Mutating a nanobody against a restriction-modification specificity domain

The target is a bacterial type I restriction modification DNA specificity domain-containing protein.

Target sequence: MWKNCFISDLGDVVGGATPPTSNPNNYDGDISWITPKDLSNYNERYITRGERNITEQGYKNCSAQILPKGSVLFSSRAPIGYVAIAANEMCTNQGFKSIIPNENTDTLFLYYLLIYNRPRIESMGSGTTFKEVSGLV

Starting nanobody, numbered sequentially along the chain: EVQLLESGGGLVQPGGSLRLSCAASGRTSNFLKMAWFRQAPGKERELVSEIARTGRIIYADSVKGRFTISRDNSKNTLYLQMNSLKPEDTAVYYCNAHLSRYGEIIDYWGQGTLVTVSS

The predicted pose of the binder on its target:
Amino acid sequence: MWKNCFISDLGDVVGGATPPTSNPNNYDGDISWITPKDLSNYNERYITRGERNITEQGYKNCSAQILPKGSVLFSSRAPIGYVAIAANEMCTNQGFKSIIPNENTDTLFLYYLLIYNRPRIESMGSGTTFKEVSGLV
Amino acid sequence: EVQLLESGGGLVQPGGSLRLSCAASGRTSNFLKMAWFRQAPGKERELVSEIARTGRIIYADSVKGRFTISRDNSKNTLYLQMNSLKPEDTAVYYCNAHLSRYGEIIDYWGQGTLVTVSS
Repeated sequence: MWKNCFISDLGDVVGGATPPTSNPNNYDGDISWITPKDLSNYNERYITRGERNITEQGYKNCSAQILPKGSVLFSSRAPIGYVAIAANEMCTNQGFKSIIPNENTDTLFLYYLLIYNRPRIESMGSGTTFKEVSGLV
Repeated sequence: EVQLLESGGGLVQPGGSLRLSCAASGRTSNFLKMAWFRQAPGKERELVSEIARTGRIIYADSVKGRFTISRDNSKNTLYLQMNSLKPEDTAVYYCNAHLSRYGEIIDYWGQGTLVTVSS
């Protein structure tokens, strides 16, 4: 039937951050930075950059982490359930729990696994950190 | 458990060079980034340079062109080559690494190595 699989067995779960918005020098830079808004009407599997991106100063002024190409972005609040694949290195705001797949986990497999589990994850609500997903059977 | 151990600090004259090393043990392939920080007497700890898992490098403005960060994955060692040293580079230099655990950042810090630039 269903098998539970810890997300930590598939890769590293990484949160994001937002540089101080009061300083415009933190934004419109060369570091790709994704928010859930960037995915709200997005119909592609892969994403390269957000509408607003961040500068090196912005990156240094928050706890954002650079995700490698092939990481899977999953919006974890406001709203829950947007999924995309990083086409290049990038970071996200705090509305994401993104997964860097380990050596034994294929990016496309992970992408579709999260899509498959999306209704279940949405039903848990925004205050819950999901740790398990059902395997594809 | 992750452990970070710095070495290579010392006394050097202005204009001199030093190379700092940070030996990492534990699950170092999971680091999101590694960095050098420094703290001069009476000052706040400040970023010197960082290298992300992807290879993206950032330098503080005060060290650009003089310092070079690098990482040897085969030895799990982070380096900082410091050239054209100035008295204001005098500080304790700390190795730092970031690991993510369920979206929370876990920081690891070394003990520090003292660099003194004095004529």

Every structure and effect described here comes from computational prediction, and none is measured.

1. With the starting nanobody as the reference, what does S100F in CDR3 do? Prediction: The effect is strongly negative. The binder's S100 hydrogen bonds to the backbone of target V13 and rests against V14, both in a strand. The mutant cannot be placed on the target with confidence. Phenylalanine has no hydroxyl and needs far more room, so it probably suits this close approach poorly.

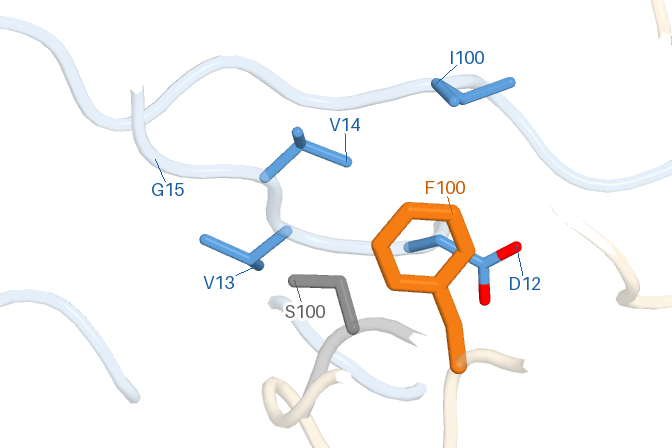
S100F near target D12, V13, V14 and G15, with the old side chain in gray, the new one in orange and target residues in blue. Each close-up shows one of several predicted models, with close polar atoms joined by dashes; the discussion ignores those that don't recur across predictions.

2. How does I105Q, also in CDR3, compare with the reference? Prediction: The effect is neutral. I105 lies against target Q65, which the more polar glutamine only grazes. Elsewhere, the backbone of binder Y59 gains a hydrogen bond to target K60, while binder Y102 loses its bond to target S8. These shifts may offset each other, and the reference keeps I105.

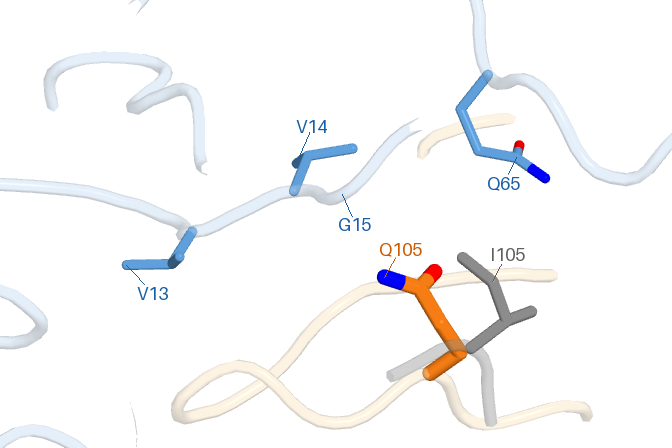
I105Q with target V13, V14, G15 and Q65.

3. What follows when R53S puts a small polar residue into CDR2? Prediction: A large negative effect follows. R53 forms a salt bridge with target D12, whereas serine makes only a faint contact with target I66. Short and uncharged, it cannot replace an arginine reaching to a carboxylate, which likely explains the loss.

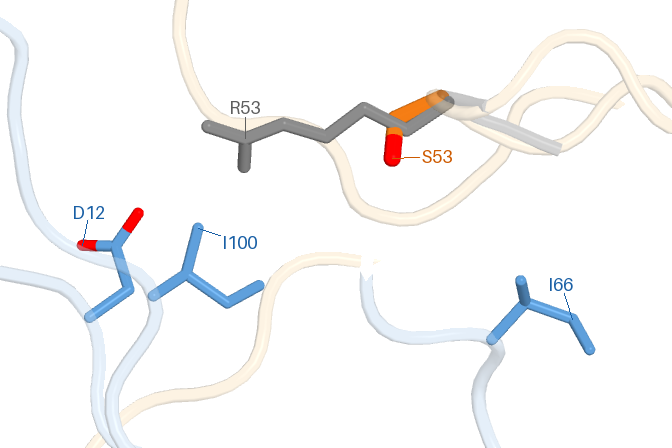
R53S with target D12, I66 and I100.

4. What about an acidic side chain in CDR3, through I105E? Prediction: The effect is neutral, and the mutation is not kept. The isoleucine's packing against target Q65 gives way to light contact with S63 and Q65, and the backbone of binder Y59 again bonds to target K60. In this reference, position 105 appears exposed enough to accept a charge without profiting from it.

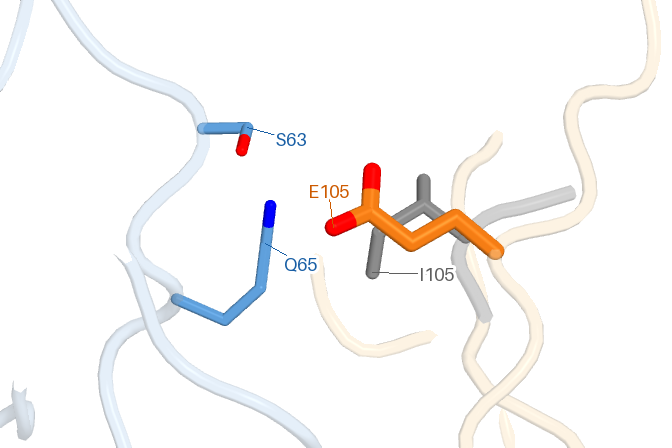
I105E beside target S63 and Q65.

5. In CDR1, how does the aromatic mutation L32Y fare? Prediction: Its effect is strongly negative. L32 nestles against target V14 and Q65, touching both the strand and a loop. With tyrosine there, the model finds no reliable binding arrangement. A plausible reading is that this space fits a compact hydrophobic side chain and cannot take a long, rigid ring.

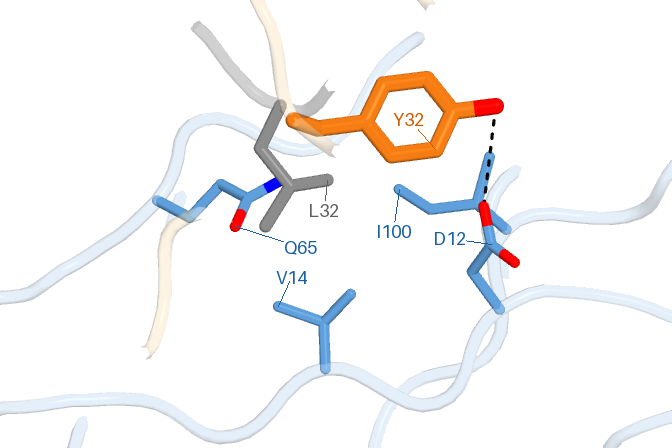
L32Y among target D12, V14, Q65 and I100.

6. Does exchanging a CDR3 ring for a small acid, Y102D, change anything? Prediction: The effect is neutral. Y102 leans on target S8 and hydrogen bonds to it, while aspartate merely brushes target V13. Since so different a residue does about as well, the contact with S8 seems to contribute little. The reference retains its tyrosine.

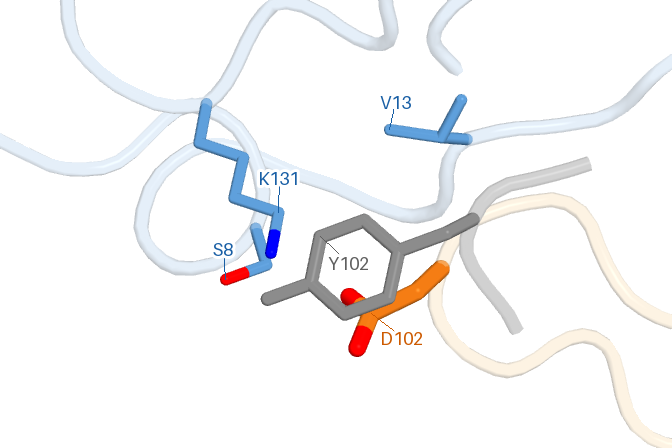
Y102D with target S8, V13 and K131.

7. Back in CDR2, what is the result of R53Y? Prediction: The effect is negative, though less so than with serine. The salt bridge to target D12 disappears, and tyrosine settles into no lasting contact with the target. A small replacement and a large one have both fallen short, suggesting that size cannot stand in for arginine's positive charge.

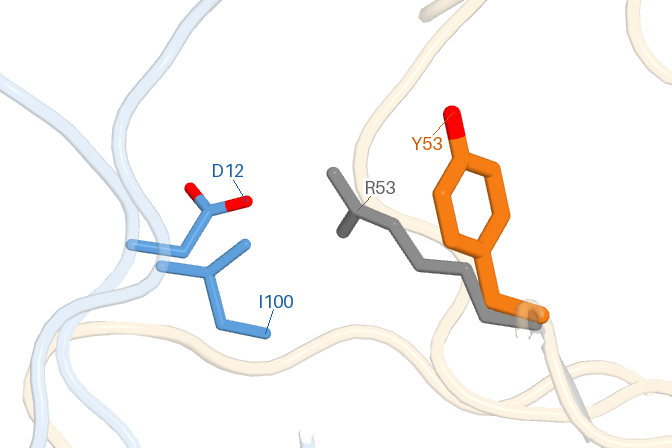
R53Y near target D12 and I100.

8. What happens when R56G removes a CDR2 side chain altogether? Prediction: The negative effect is large. R56 lies along target I31, I66 and E89 and forms a salt bridge with E89. The glycine mutant has no dependable placement on the target. It gives up both packing and charge, and may also loosen the loop, so these possible causes cannot be separated.

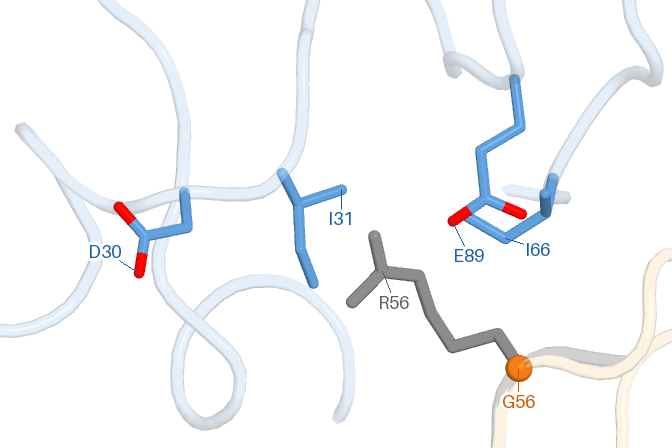
R56G laid onto the reference pose, with target D30, I31, I66 and E89.

9. Where does N30H in CDR1 leave the design? Prediction: The effect is positive, and this mutant becomes the reference. Asparagine and histidine each make only glancing contact with target D12. Meanwhile, binder S100 stops packing against target V14, and binder Y102 loses its hydrogen bond to target S8. Histidine can donate a hydrogen bond to a carboxylate, but the contacts seen here do not explain the gain.

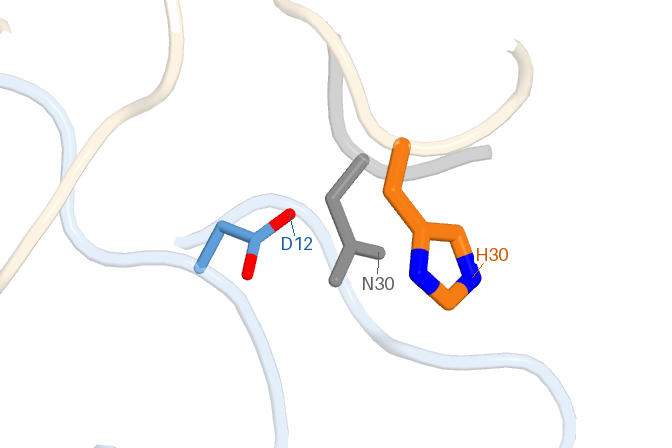
N30H beside target D12.

10. With H30 in place, how does S100F turn out? Prediction: Once more the effect is strongly negative. In this reference, S100 keeps its hydrogen bond to the backbone of target V13 without packing against V14. The phenylalanine mutant again lacks a trustworthy pose, which points to the lost hydroxyl or the added bulk more than to lost V14 packing.

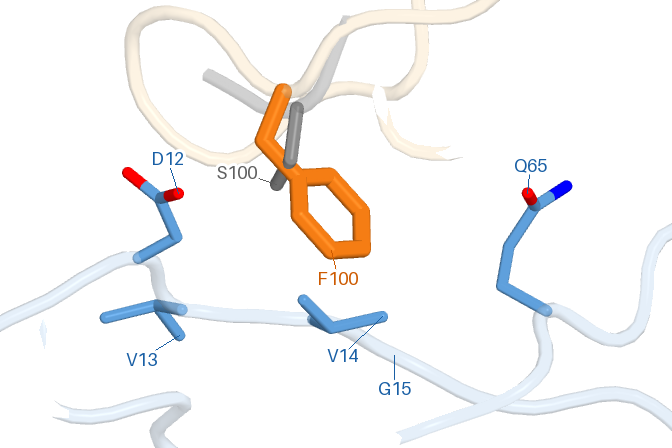
S100F superimposed on the reference pose, with target D12, V13, V14, G15 and Q65.

11. What does the charged CDR1 mutation L32E bring? Prediction: It brings a large negative effect. Leucine's packing against target V14 and Q65 is replaced by a complex too uncertain to interpret. Glutamate is close to leucine in size, so the likely cost is burying a charge beside a valine. Together with L32Y, this suggests that both shape and hydrophobicity matter here.

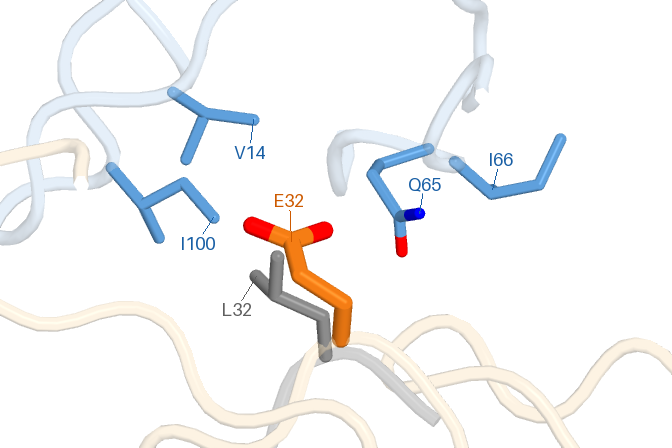
L32E laid onto the reference pose, with target V14, Q65, I66 and I100.

12. What if Y102F takes just the hydroxyl off the CDR3 tyrosine? Prediction: The effect is neutral, so Y102 stays. Tyrosine rests on target S8, while phenylalanine sits against target V13, T129 and K131. Binder R56 also loses its packing against target E89. The ring finds new neighbours with no net gain, a reminder that a broader contact need not mean a better design.

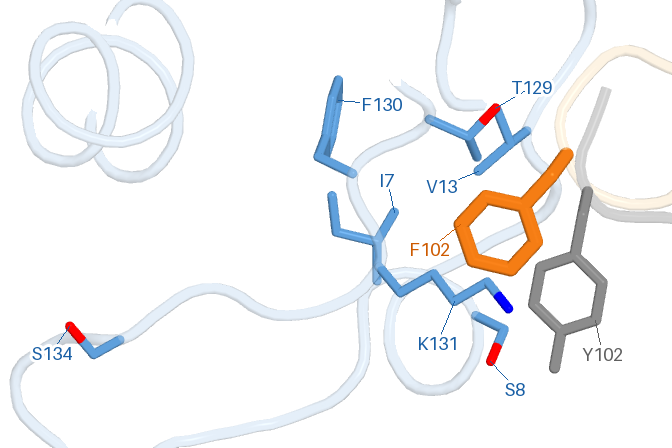
Y102F with target S8, V13, T129 and K131 among the surrounding residues.

13. At the base of CDR2, what comes of E50V? Prediction: A positive effect, which makes this mutant the reference. E50 hydrogen bonds to Y59 in the target's helix, and valine packs against that tyrosine instead. Binder K33 gains a hydrogen bond to the backbone of target A64, and framework L47 meets target K60. Binder R56 adds a salt bridge to target E56 while losing its packing against E89. Removing an acid that is costly to bury may let this whole face settle closer.

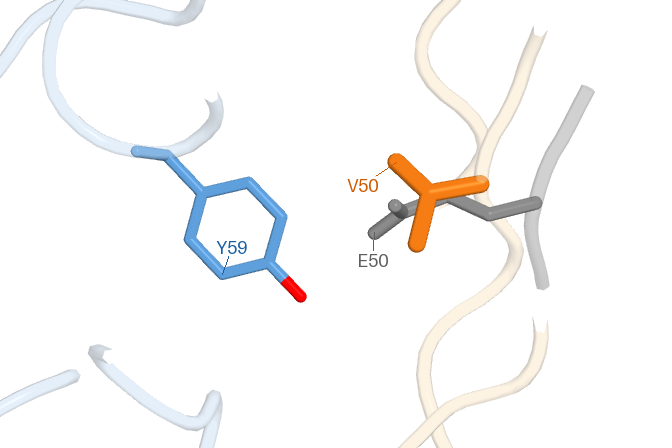
E50V beside target Y59.

14. How does S100F behave in a reference carrying both H30 and V50? Prediction: The effect remains strongly negative. This time the phenylalanine can be located, lying against target D12 and V13. However, serine's hydrogen bond to the V13 backbone is gone, as is the salt bridge from binder R56 to target E56. Ring packing seems a poor substitute for a small hydrogen bond partner at this strand.

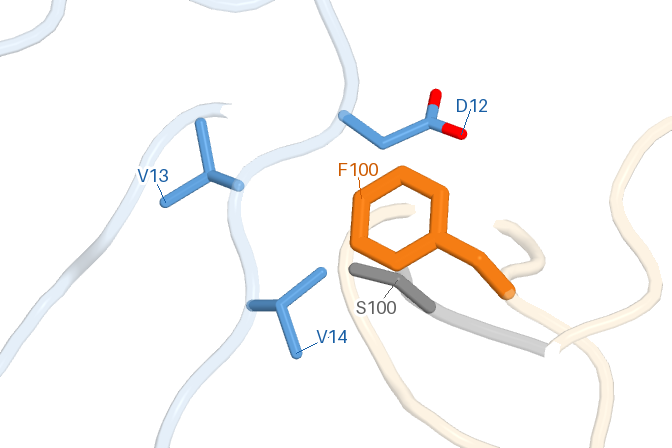
S100F with target D12, V13 and V14.

15. What is the effect of a positive charge in CDR3, with Y102R? Prediction: It is neutral, and the reference is unchanged. Y102 now only skims target S8, V13 and T129, and arginine skims just S8. Binder V50 loses its packing against target Y59, and binder I105 against target Q65, at no evident cost. Acidic, aromatic and basic replacements have all been tolerated, so position 102 appears peripheral.

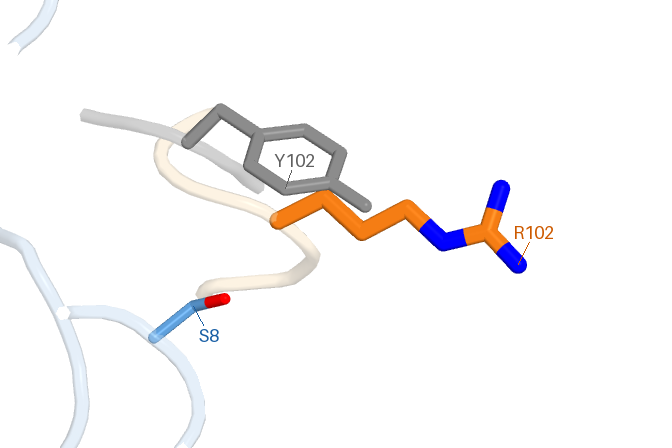
Y102R beside target S8.

16. How does I105Q fare against the present reference? Prediction: Here the effect is negative. Glutamine trades isoleucine's packing against target Q65 for a hydrogen bond to the backbone of target G15, and binder K64 gains a salt bridge to target E56. Yet binder K33, V50 and R56 lose their respective links to target A64, Y59 and E56. All of those arrived with E50V, which may explain why a mutation that was neutral before now carries a cost.

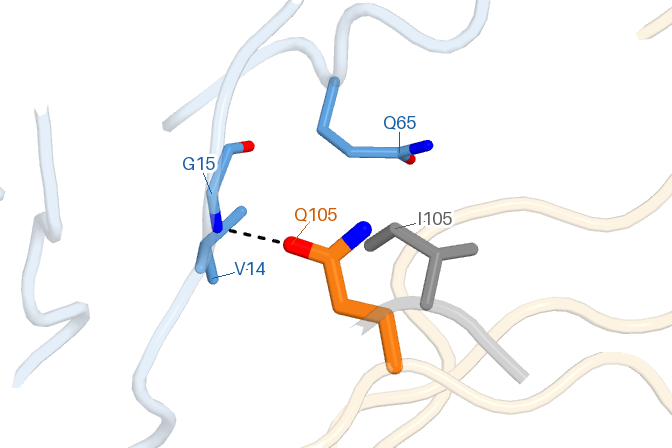
I105Q near target V14, G15 and Q65.

17. What does I58R do at the end of CDR2? Prediction: The effect is negative and large. I58 lies against the target's helix at E56, Y59 and K60, and the arginine mutant yields no convincing docked structure. Although arginine could in principle pair with E56, it also brings a long, positive side chain toward K60 and probably spoils a snug hydrophobic fit.

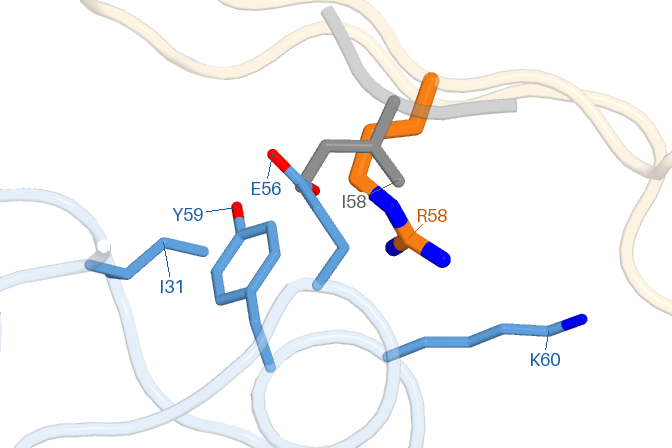
I58R with target I31, E56, Y59 and K60.

18. How does I106V, which shortens a CDR3 side chain by one carbon, compare? Prediction: The effect is positive, and the mutant becomes the reference. Neither isoleucine nor valine keeps a stable contact with the target, so direct contacts do not account for the gain. A subtle change in how CDR3 sits on the nanobody is one possibility.

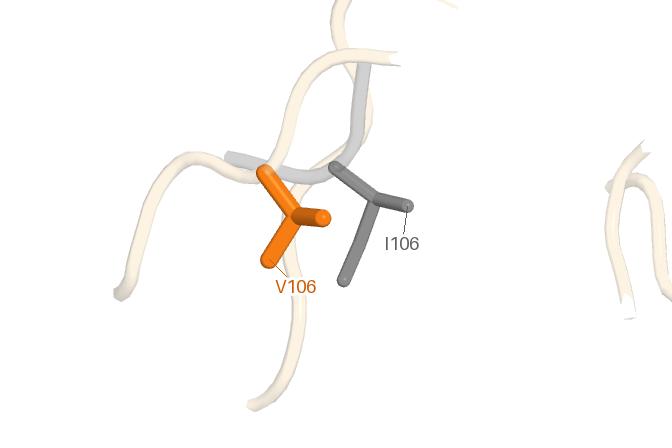
I106V, with no target residue close enough to be drawn.

The best design overall carries N30H, E50V and I106V. Its predicted effect relative to the start is strongly positive, and its interface is modelled with confidence.

Final nanobody: EVQLLESGGGLVQPGGSLRLSCAASGRTSHFLKMAWFRQAPGKERELVSVIARTGRIIYADSVKGRFTISRDNSKNTLYLQMNSLKPEDTAVYYCNAHLSRYGEIVDYWGQGTLVTVSS

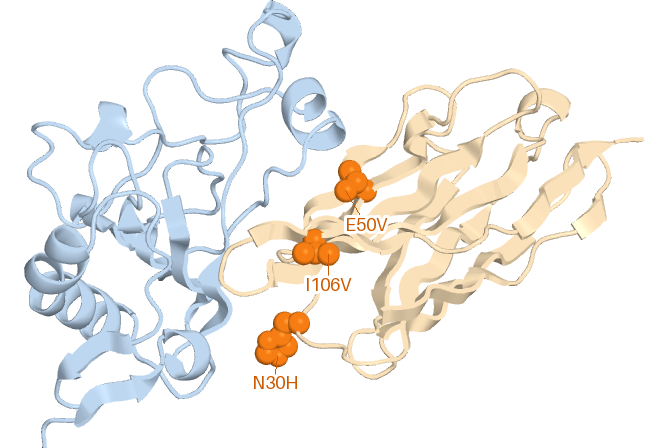
The whole final complex, with the target in pale blue, the binder in pale orange and the side chains that differ from the start as orange spheres.

What does this target want from a binder? The predictions favor positive charge facing its acidic residues. In the final model, binder R53 pairs with target D12, and binder R56 pairs with target D30, E56 and E89 while lying along I31 and I66. Binder H30 now hydrogen bonds to D12 as well.

They also favor compact hydrophobic side chains on the binder: L32 against target V14 and Q65, and I58 against target E56 and Y59. Valine is preferred to glutamate at binder position 50, perhaps indirectly, since its own contact with target Y59 does not persist in the final model. Isoleucine is the safer choice at position 105, against target Q65, and valine is favored at 106 for reasons that remain unclear.

Along the target's strand, the predictions favor a small hydrogen bonding residue, binder S100, at the V13 backbone. The final model also has binder G103 bonding to target V13, G15 and K97, binder K33 to the backbone of target Y59, C62 and A64, binder T54 to target E89, and binder H98 to target Q65, although no mutant tests these positions.

The changes to avoid, by these predictions, are a bulky ring at binder position 100, tyrosine or an acid at 32, arginine at 58, and the loss of either arginine at 53 or 56. Position 102 accepts very different side chains, but none of those tried improves predicted binding.